# Side-chain changes in a minibinder against a glyoxalase-like domain-containing protein

Target, a glyoxalase-like domain-containing protein: MADSPTHINALIVDATDPERLAAFWAELLGRPVVGRTGPYVWLRRENGLGLGFQQTAEPQSGKNRMHFDITSPDPASEQQRVEALGGRRLEQYADGGFLVMADPEGNEFCIIPEGPFELDDDGRTTYLEGR

Starting binder: SNYTLYANEYIGDDPNKGRVLYLQIEVEEDGKDAFAVNLQYENGKLSYIINAEEALDELQSLLDDFVEEYKDSDDAEEIGRELIKLVQDYVAQ

In silico complex, binder last:
């Protein structure tokens, strides 16, 4: 693959309370707040990717067109951390390695277990343990 | 020490705030978070915040001078370029 002059510089998430939402993700990801300007709150850049939260008047509604997948060696402990920080679970694993959470503003994200897994057509994970 | 700068910039026109510039500059020293500078221009006013573990008195003095120099400008693109250059020069000394 040839090098591209184009790179994703940052992800920006709209928020009705960008300070609270940034604090949630800062703690969860270990990326402290490093800036505030106008409607933006910025977390520390990691691996060349910025992460920001932009003030909006409109609360989240409907299905988001993008979401985070975060990786954890212990999804149950990570779920508890998310809940302690003001997030909530939306779906529990029934038979896979897939845990759907919401941040404090209702943005869906997934906790991806470490290890081999498959995704079905709906994006749900199945662990490949013992294979 | 090696320094890397990352910038996030928005320039636009707001129906209530007029011409706006929102610029965040992150500085890494040898791959570690060193400090950030946040600048905003809105409502005809230019202001900044430094995010750092310790006071950066020289940088603050340079930014105070910068704000005074550009206080009557509405050229958001020039303000953004010149701030990035100011921070680049600061870390290079």
């Amino acid at each position: 693959m040839a090098d591209s002059p184009t790179h994703i510089n940052a992800l920006i998430v709209d928020a009705t309370d960008p300070e609270r939402l940034a604090a949630f993700w800062a703690e969860l990801l270990g990326r402290p707040v490093v800036g505030r300007t106008g409607p933006y709150v910025w977390l520390r850049r990691e691996n060349g990717l910025g992460l920001g939260f932009q003030q909006t008047a409109e609360p989240q509604s409907g299905k988001n067109r993008m979401h985070f997948d975060i990786t954890s060696p212990d999804p149950a402990s990570e779920q508890q951390r998310v809940e302690a920080l003001g997030g909530r679970r939306l779906e529990q694993y029934a038979d896979g390695g897939f845990l759907v959470m919401a941040d404090p503003e209702g943005n869906e994200f997934c906790i991806i277990p470490e290890g081999p897994f498959e995704l079905d057509d709906d994006g749900r994970t199945t662990y490949l343990e013992g294979r | 020490s090696n320094y890397t700068l990352y910038a996030n910039e928005y320039i636009g026109d707001d129906p209530n705030k007029g011409r706006v510039l929102y610029l965040q500059i992150e500085v890494e020293e040898d791959g570690k978070d060193a400090f950030a500078v946040n600048l905003q221009y809105e409502n005809g006013k230019l202001s900044y915040i430094i995010n750092a573990e310790e006071a950066l008195d020289e940088l603050q003095s340079l930014l105070d001078d910068f704000v005074e120099e550009y206080k009557d400008s509405d050229d958001a693109e020039e303000i953004g370029r010149e701030l990035i250059k100011l921070v680049q020069d600061y870390v290079a000394q």

All structures and outcomes described here were computed by a model, and none was measured.

## 1. N51D

The N51D substitution reduced predicted affinity for the target. It replaced an amide with a carboxylate on the binder's fourth strand. Neither design could be placed reliably on the target, so no contact explained the loss. The starting design remained the running best.

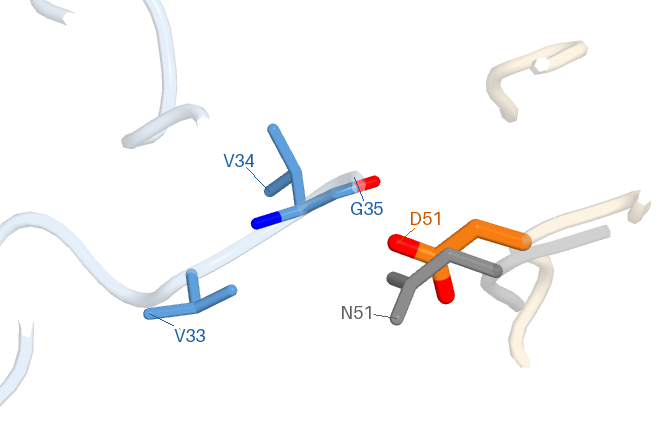
N51D, with the old side chain in gray, the new one in orange, and target residues V33, V34 and G35 in blue. Only one of the repeated predictions is pictured each time, with dashes for its possible hydrogen bonds; the description keeps to bonds found in a majority of the models.

## 2. N38M

The model estimated that N38M diminished binding. A short, hydrogen-bonding side chain on the binder's third strand became a longer, nonpolar one. The binding mode stayed uncertain, leaving the cause open, and the change was dropped.

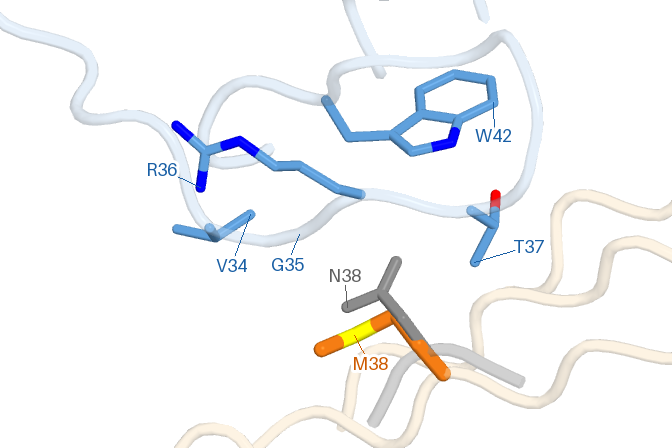
N38M with target residues V34 to T37 and W42.

## 3. Q40M

With Q40M, the binder was expected to bind about equally well. Methionine kept roughly the length of glutamine on the third strand but removed its amide. No dependable picture of the complex emerged, and Q40 was retained.

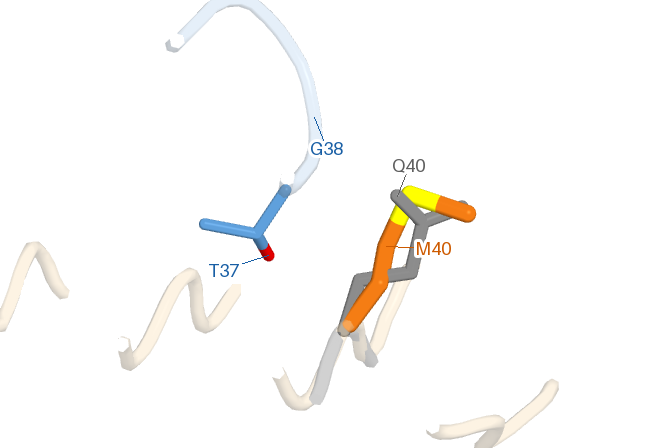
Q40M with target residues T37 and G38.

## 4. E26S

For E26S, the computed verdict was neutral. Shortening this side chain on the binder's second strand and removing its charge left the placement on the target unresolved. The starting design was kept.

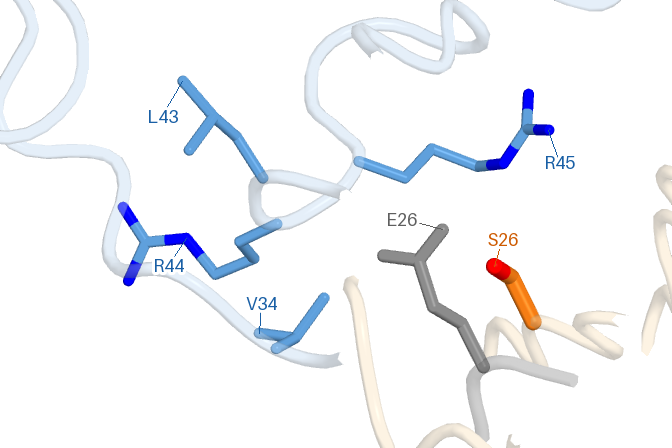
E26S with target residues V34, L43, R44 and R45.

## 5. L23Y

Relative to the running best, L23Y made the predicted interaction weaker. It put a larger, aromatic side chain on the binder's second strand. Without a trustworthy complex for either version, the loss could not be traced to a contact, and L23 stayed.

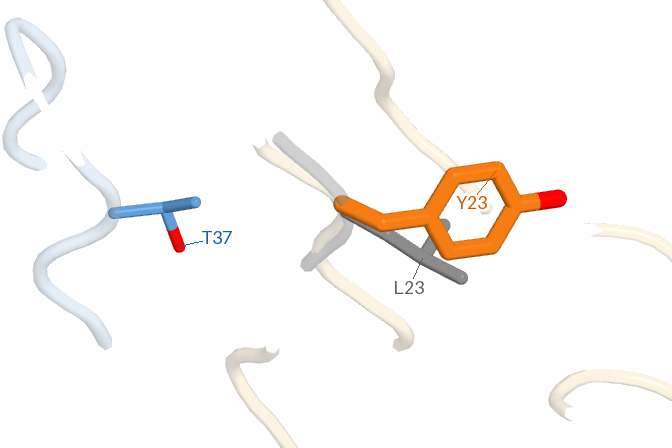
L23Y with target residue T37.

## 6. Q24F

The Q24F substitution greatly enhanced predicted affinity. With phenylalanine at this second-strand position, the binder took up a well-defined place on the target for the first time, its new ring lying against target V34, G35 and W42.

Valine and tryptophan offer nonpolar surfaces, while glycine, lacking a side chain, leaves room above the backbone. A flat ring probably filled that space better than a flexible, polar glutamine. The Q24F design became the running best.

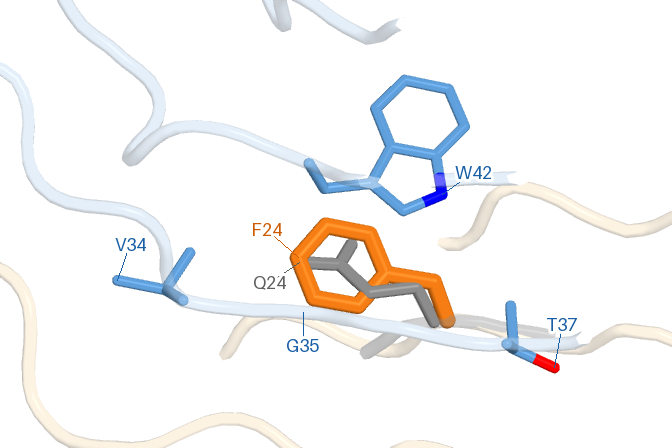
Q24F with target residues V34, G35, T37 and W42.

## 7. D33Y

The model estimated that D33Y boosted binding. On the binder's third strand, aspartate had rested against target R44. Tyrosine kept that contact and also reached target V34, while binder E26 and E28 came into contact with target R45.

An acid might seem the natural partner for arginine, but D33 had formed no salt bridge in the model. A ring able to lie against both arginine and valine apparently served better. D33Y was carried forward with Q24F.

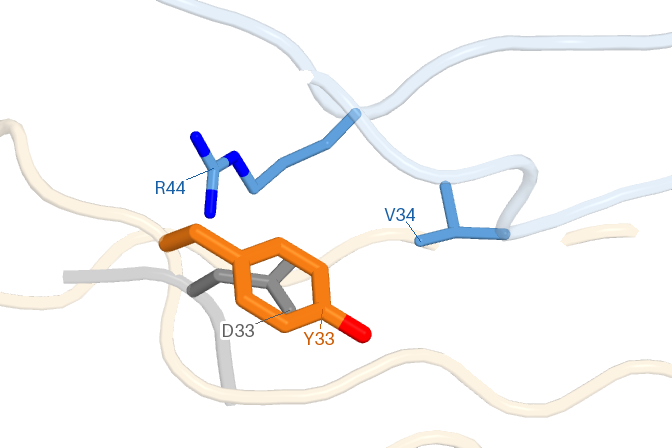
D33Y with target residues V34 and R44.

## 8. N51D

With N51D made on the new running best, the binder was expected to bind about equally well. Asparagine and aspartate are nearly the same shape, and both touched target V34 from the fourth strand. The loss seen in round 1 did not recur, suggesting that the effect depended on the rest of the design. N51 was retained.

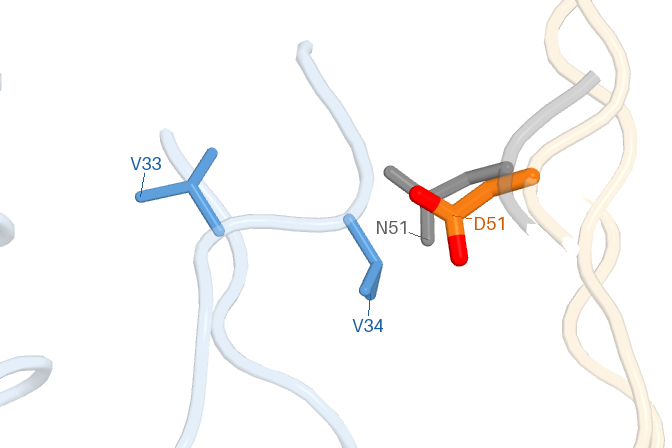
N51D with target residues V33 and V34.

## 9. Y6I

For Y6I, the computed verdict was a loss. Isoleucine on the binder's first strand still touched target R45, as tyrosine had, but binder E26 lost both its salt bridge to R45 and its hydrogen bond to that residue's backbone. Binder E28 exchanged packing against R45 for a salt bridge, and binder F24 reached target T37.

The cost may therefore have been indirect, with isoleucine, which branches close to the backbone, disturbing the arrangement around R45. The change was dropped.

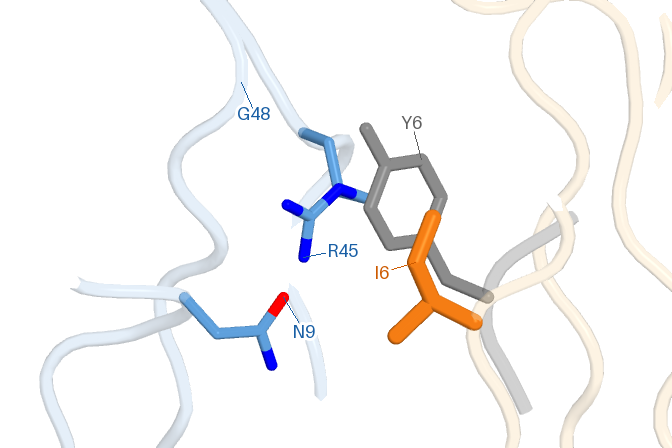
Y6I with target residues N9, R45 and G48.

## 10. N51L

N51L left the binder's modelled hold on the target looser than that of the running best. Leucine touched target V34 just as asparagine and aspartate had, so the contacts did not explain the loss. Pairing a nonpolar side chain with valine was no guarantee of a gain, and N51 stayed.

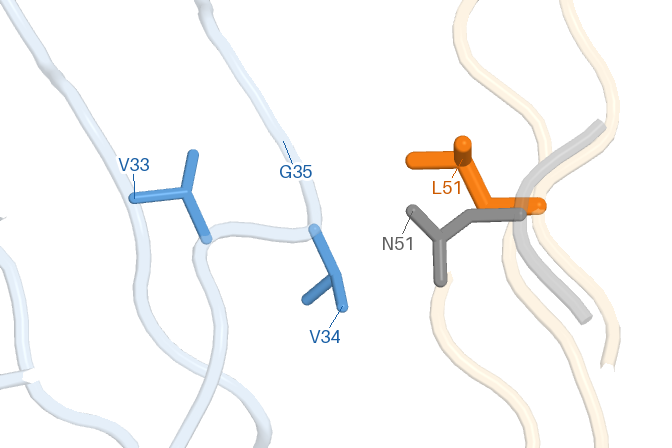
N51L with target residues V33, V34 and G35.

## 11. N38Q

Relative to the running best, N38Q made the predicted interaction weaker. From the third strand, binder N38 had formed hydrogen bonds to the backbone of target V34 and R36. Glutamine kept the bond to R36 and packed against that residue, but lost the bond to V34. Binder F24 also gained contact with target T37.

Hydrogen bonds to a strand's backbone demand precise geometry, and the extra methylene probably carried the amide out of position. N38 was retained.

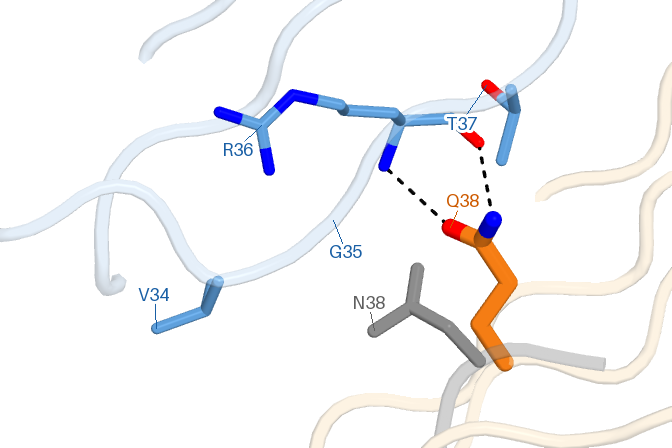
N38Q with target residues V34, G35, R36 and T37.

## 12. F24H

The F24H substitution enhanced predicted affinity. Histidine stayed against target V34 and W42 but no longer touched G35. On the binder's first strand, N8 gained hydrogen bonds to target N9 and R45, Y6 reached target G48, and Y10 lost contact with target T37, G38 and P39.

The smaller, more polar ring seemed to preserve the essential packing while letting the binder settle differently. Histidine itself made no hydrogen bond to the target. The design with H24 and Y33 became the running best.

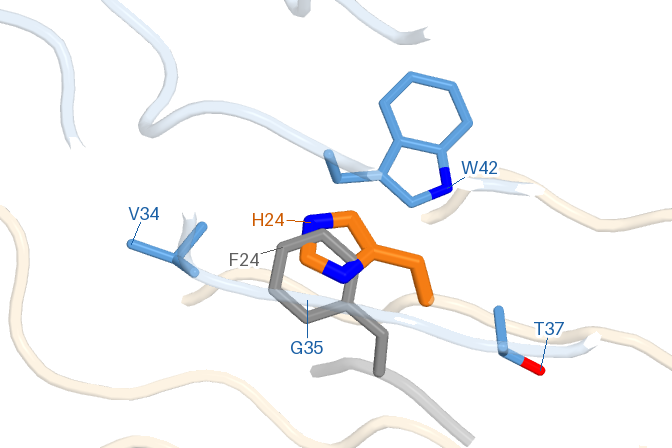
F24H with target residues V34, G35, T37 and W42.

## 13. N8L

The model estimated that N8L left binding essentially unchanged. Leucine gave up the hydrogen bonds to target N9 and R45, kept contact with W42 and added A10. Binder N38 gained packing and a backbone hydrogen bond at target R36, whereas binder Y6 lost target G48 and binder E26 lost its salt bridge to R45.

The new contacts plausibly offset those lost. With no net gain, N8 stayed.

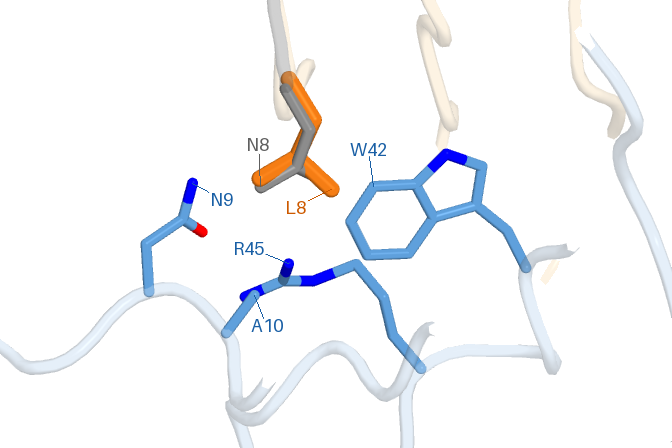
N8L with target residues N9, A10, W42 and R45.

## 14. H24W

With H24W, the binder was expected to bind far worse. Histidine had fitted against target V34 and W42, but with tryptophan the binder could no longer be placed reliably at all.

Since phenylalanine and histidine both supported a defined complex, the likeliest reading was a size limit: the site had room for a single ring but not for a fused pair. H24 was retained.

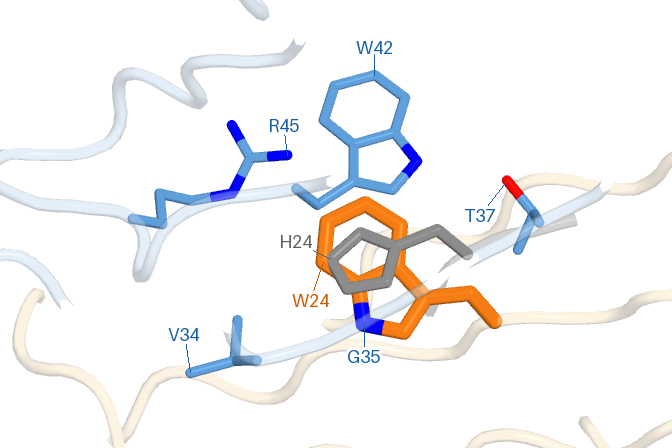
H24W with target residues V34, G35, T37, W42 and R45.

## 15. Y6N

For Y6N, the computed verdict was neutral. Asparagine kept contact with target R45 but not G48. Binder N8 lost its hydrogen bond to R45 and binder E26 its salt bridge, while binder N38 gained a hydrogen bond to the backbone of target R36.

Position 6 apparently did not need a ring. Unlike isoleucine, asparagine spared the bond from E26 to the R45 backbone, which may explain their different outcomes. The running best kept Y6.

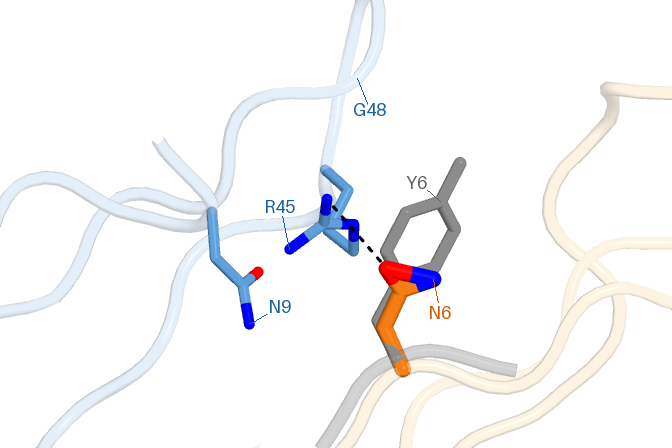
Y6N with target residues N9, R45 and G48.

## 16. E26F

E26F left the modelled hold on the target looser than that of the running best. Phenylalanine still lay against target R44 and R45 and added V34, but could form neither the salt bridge nor the backbone hydrogen bond with R45. Binder N8 lost its bonds to target N9 and R45, and binder Y6 lost target G48. New hydrogen bonds joined the backbone of binder A7 to target N9, and binder N38 to the backbone of target R36.

These gains apparently could not replace the polar network at the target's arginine-bearing loop. E26 stayed.

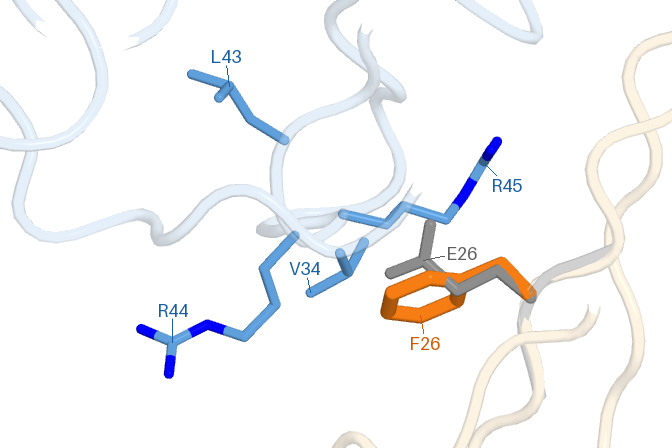
E26F with target residues V34, L43, R44 and R45.

## 17. Y22F

Relative to the running best, Y22F made the predicted interaction neither stronger nor weaker. From the binder's second strand, both rings covered target T37, G38, P39 and Y40. This suggested that the ring supplied the packing and the hydroxyl added little. Y22 was retained.

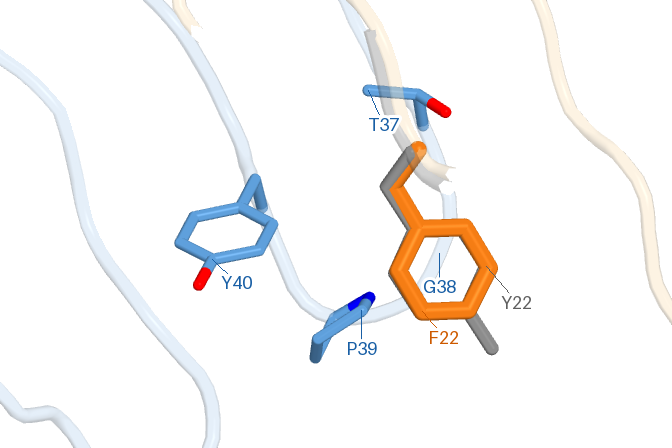
Y22F with target residues T37, G38, P39 and Y40.

## The resulting design and the target's preferences

The best design overall came from round 12. It differed from the start by Q24H/D33Y, had a confidently modelled interface and was predicted to bind far better.

Final binder: SNYTLYANEYIGDDPNKGRVLYLHIEVEEDGKYAFAVNLQYENGKLSYIINAEEALDELQSLLDDFVEEYKDSDDAEEIGRELIKLVQDYVAQ

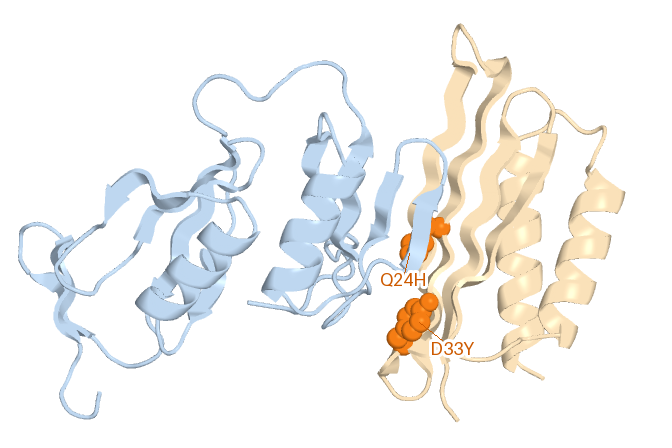
The whole final complex, with the target in pale blue, the binder in pale orange, and the side chains changed by Q24H/D33Y as orange spheres.

Above all, the predictions favored a single flat ring at binder position 24, against target V34 and W42. Histidine did best and phenylalanine next, while neither glutamine nor the bulky tryptophan gave a defined complex. At binder position 33 they preferred tyrosine, spanning target V34 and R44, to aspartate.

They also favored polar side chains that reached the target's backbone: asparagine at binder position 38 for target V34, and glutamate at position 26 for target R45. The glutamate's backbone bond seemed to matter more than its salt bridge, which disappeared in two neutral rounds. Serine had been neutral there, but only before the complex was well defined.

Around target residues 37 to 40, the interface rested on hydrogen bonds from the binder's L39 backbone and Q40, and on the rings of Y10 and Y22, the latter replaceable by phenylalanine. Binder position 8 accepted asparagine or leucine, position 6 tyrosine or asparagine, and position 51 asparagine or, once the complex was defined, aspartate.

The predictions argued most strongly against tryptophan at binder position 24. They also disfavored longer side chains at 38, phenylalanine at 26, isoleucine at 6, leucine at 51 and, in the starting design, tyrosine at 23.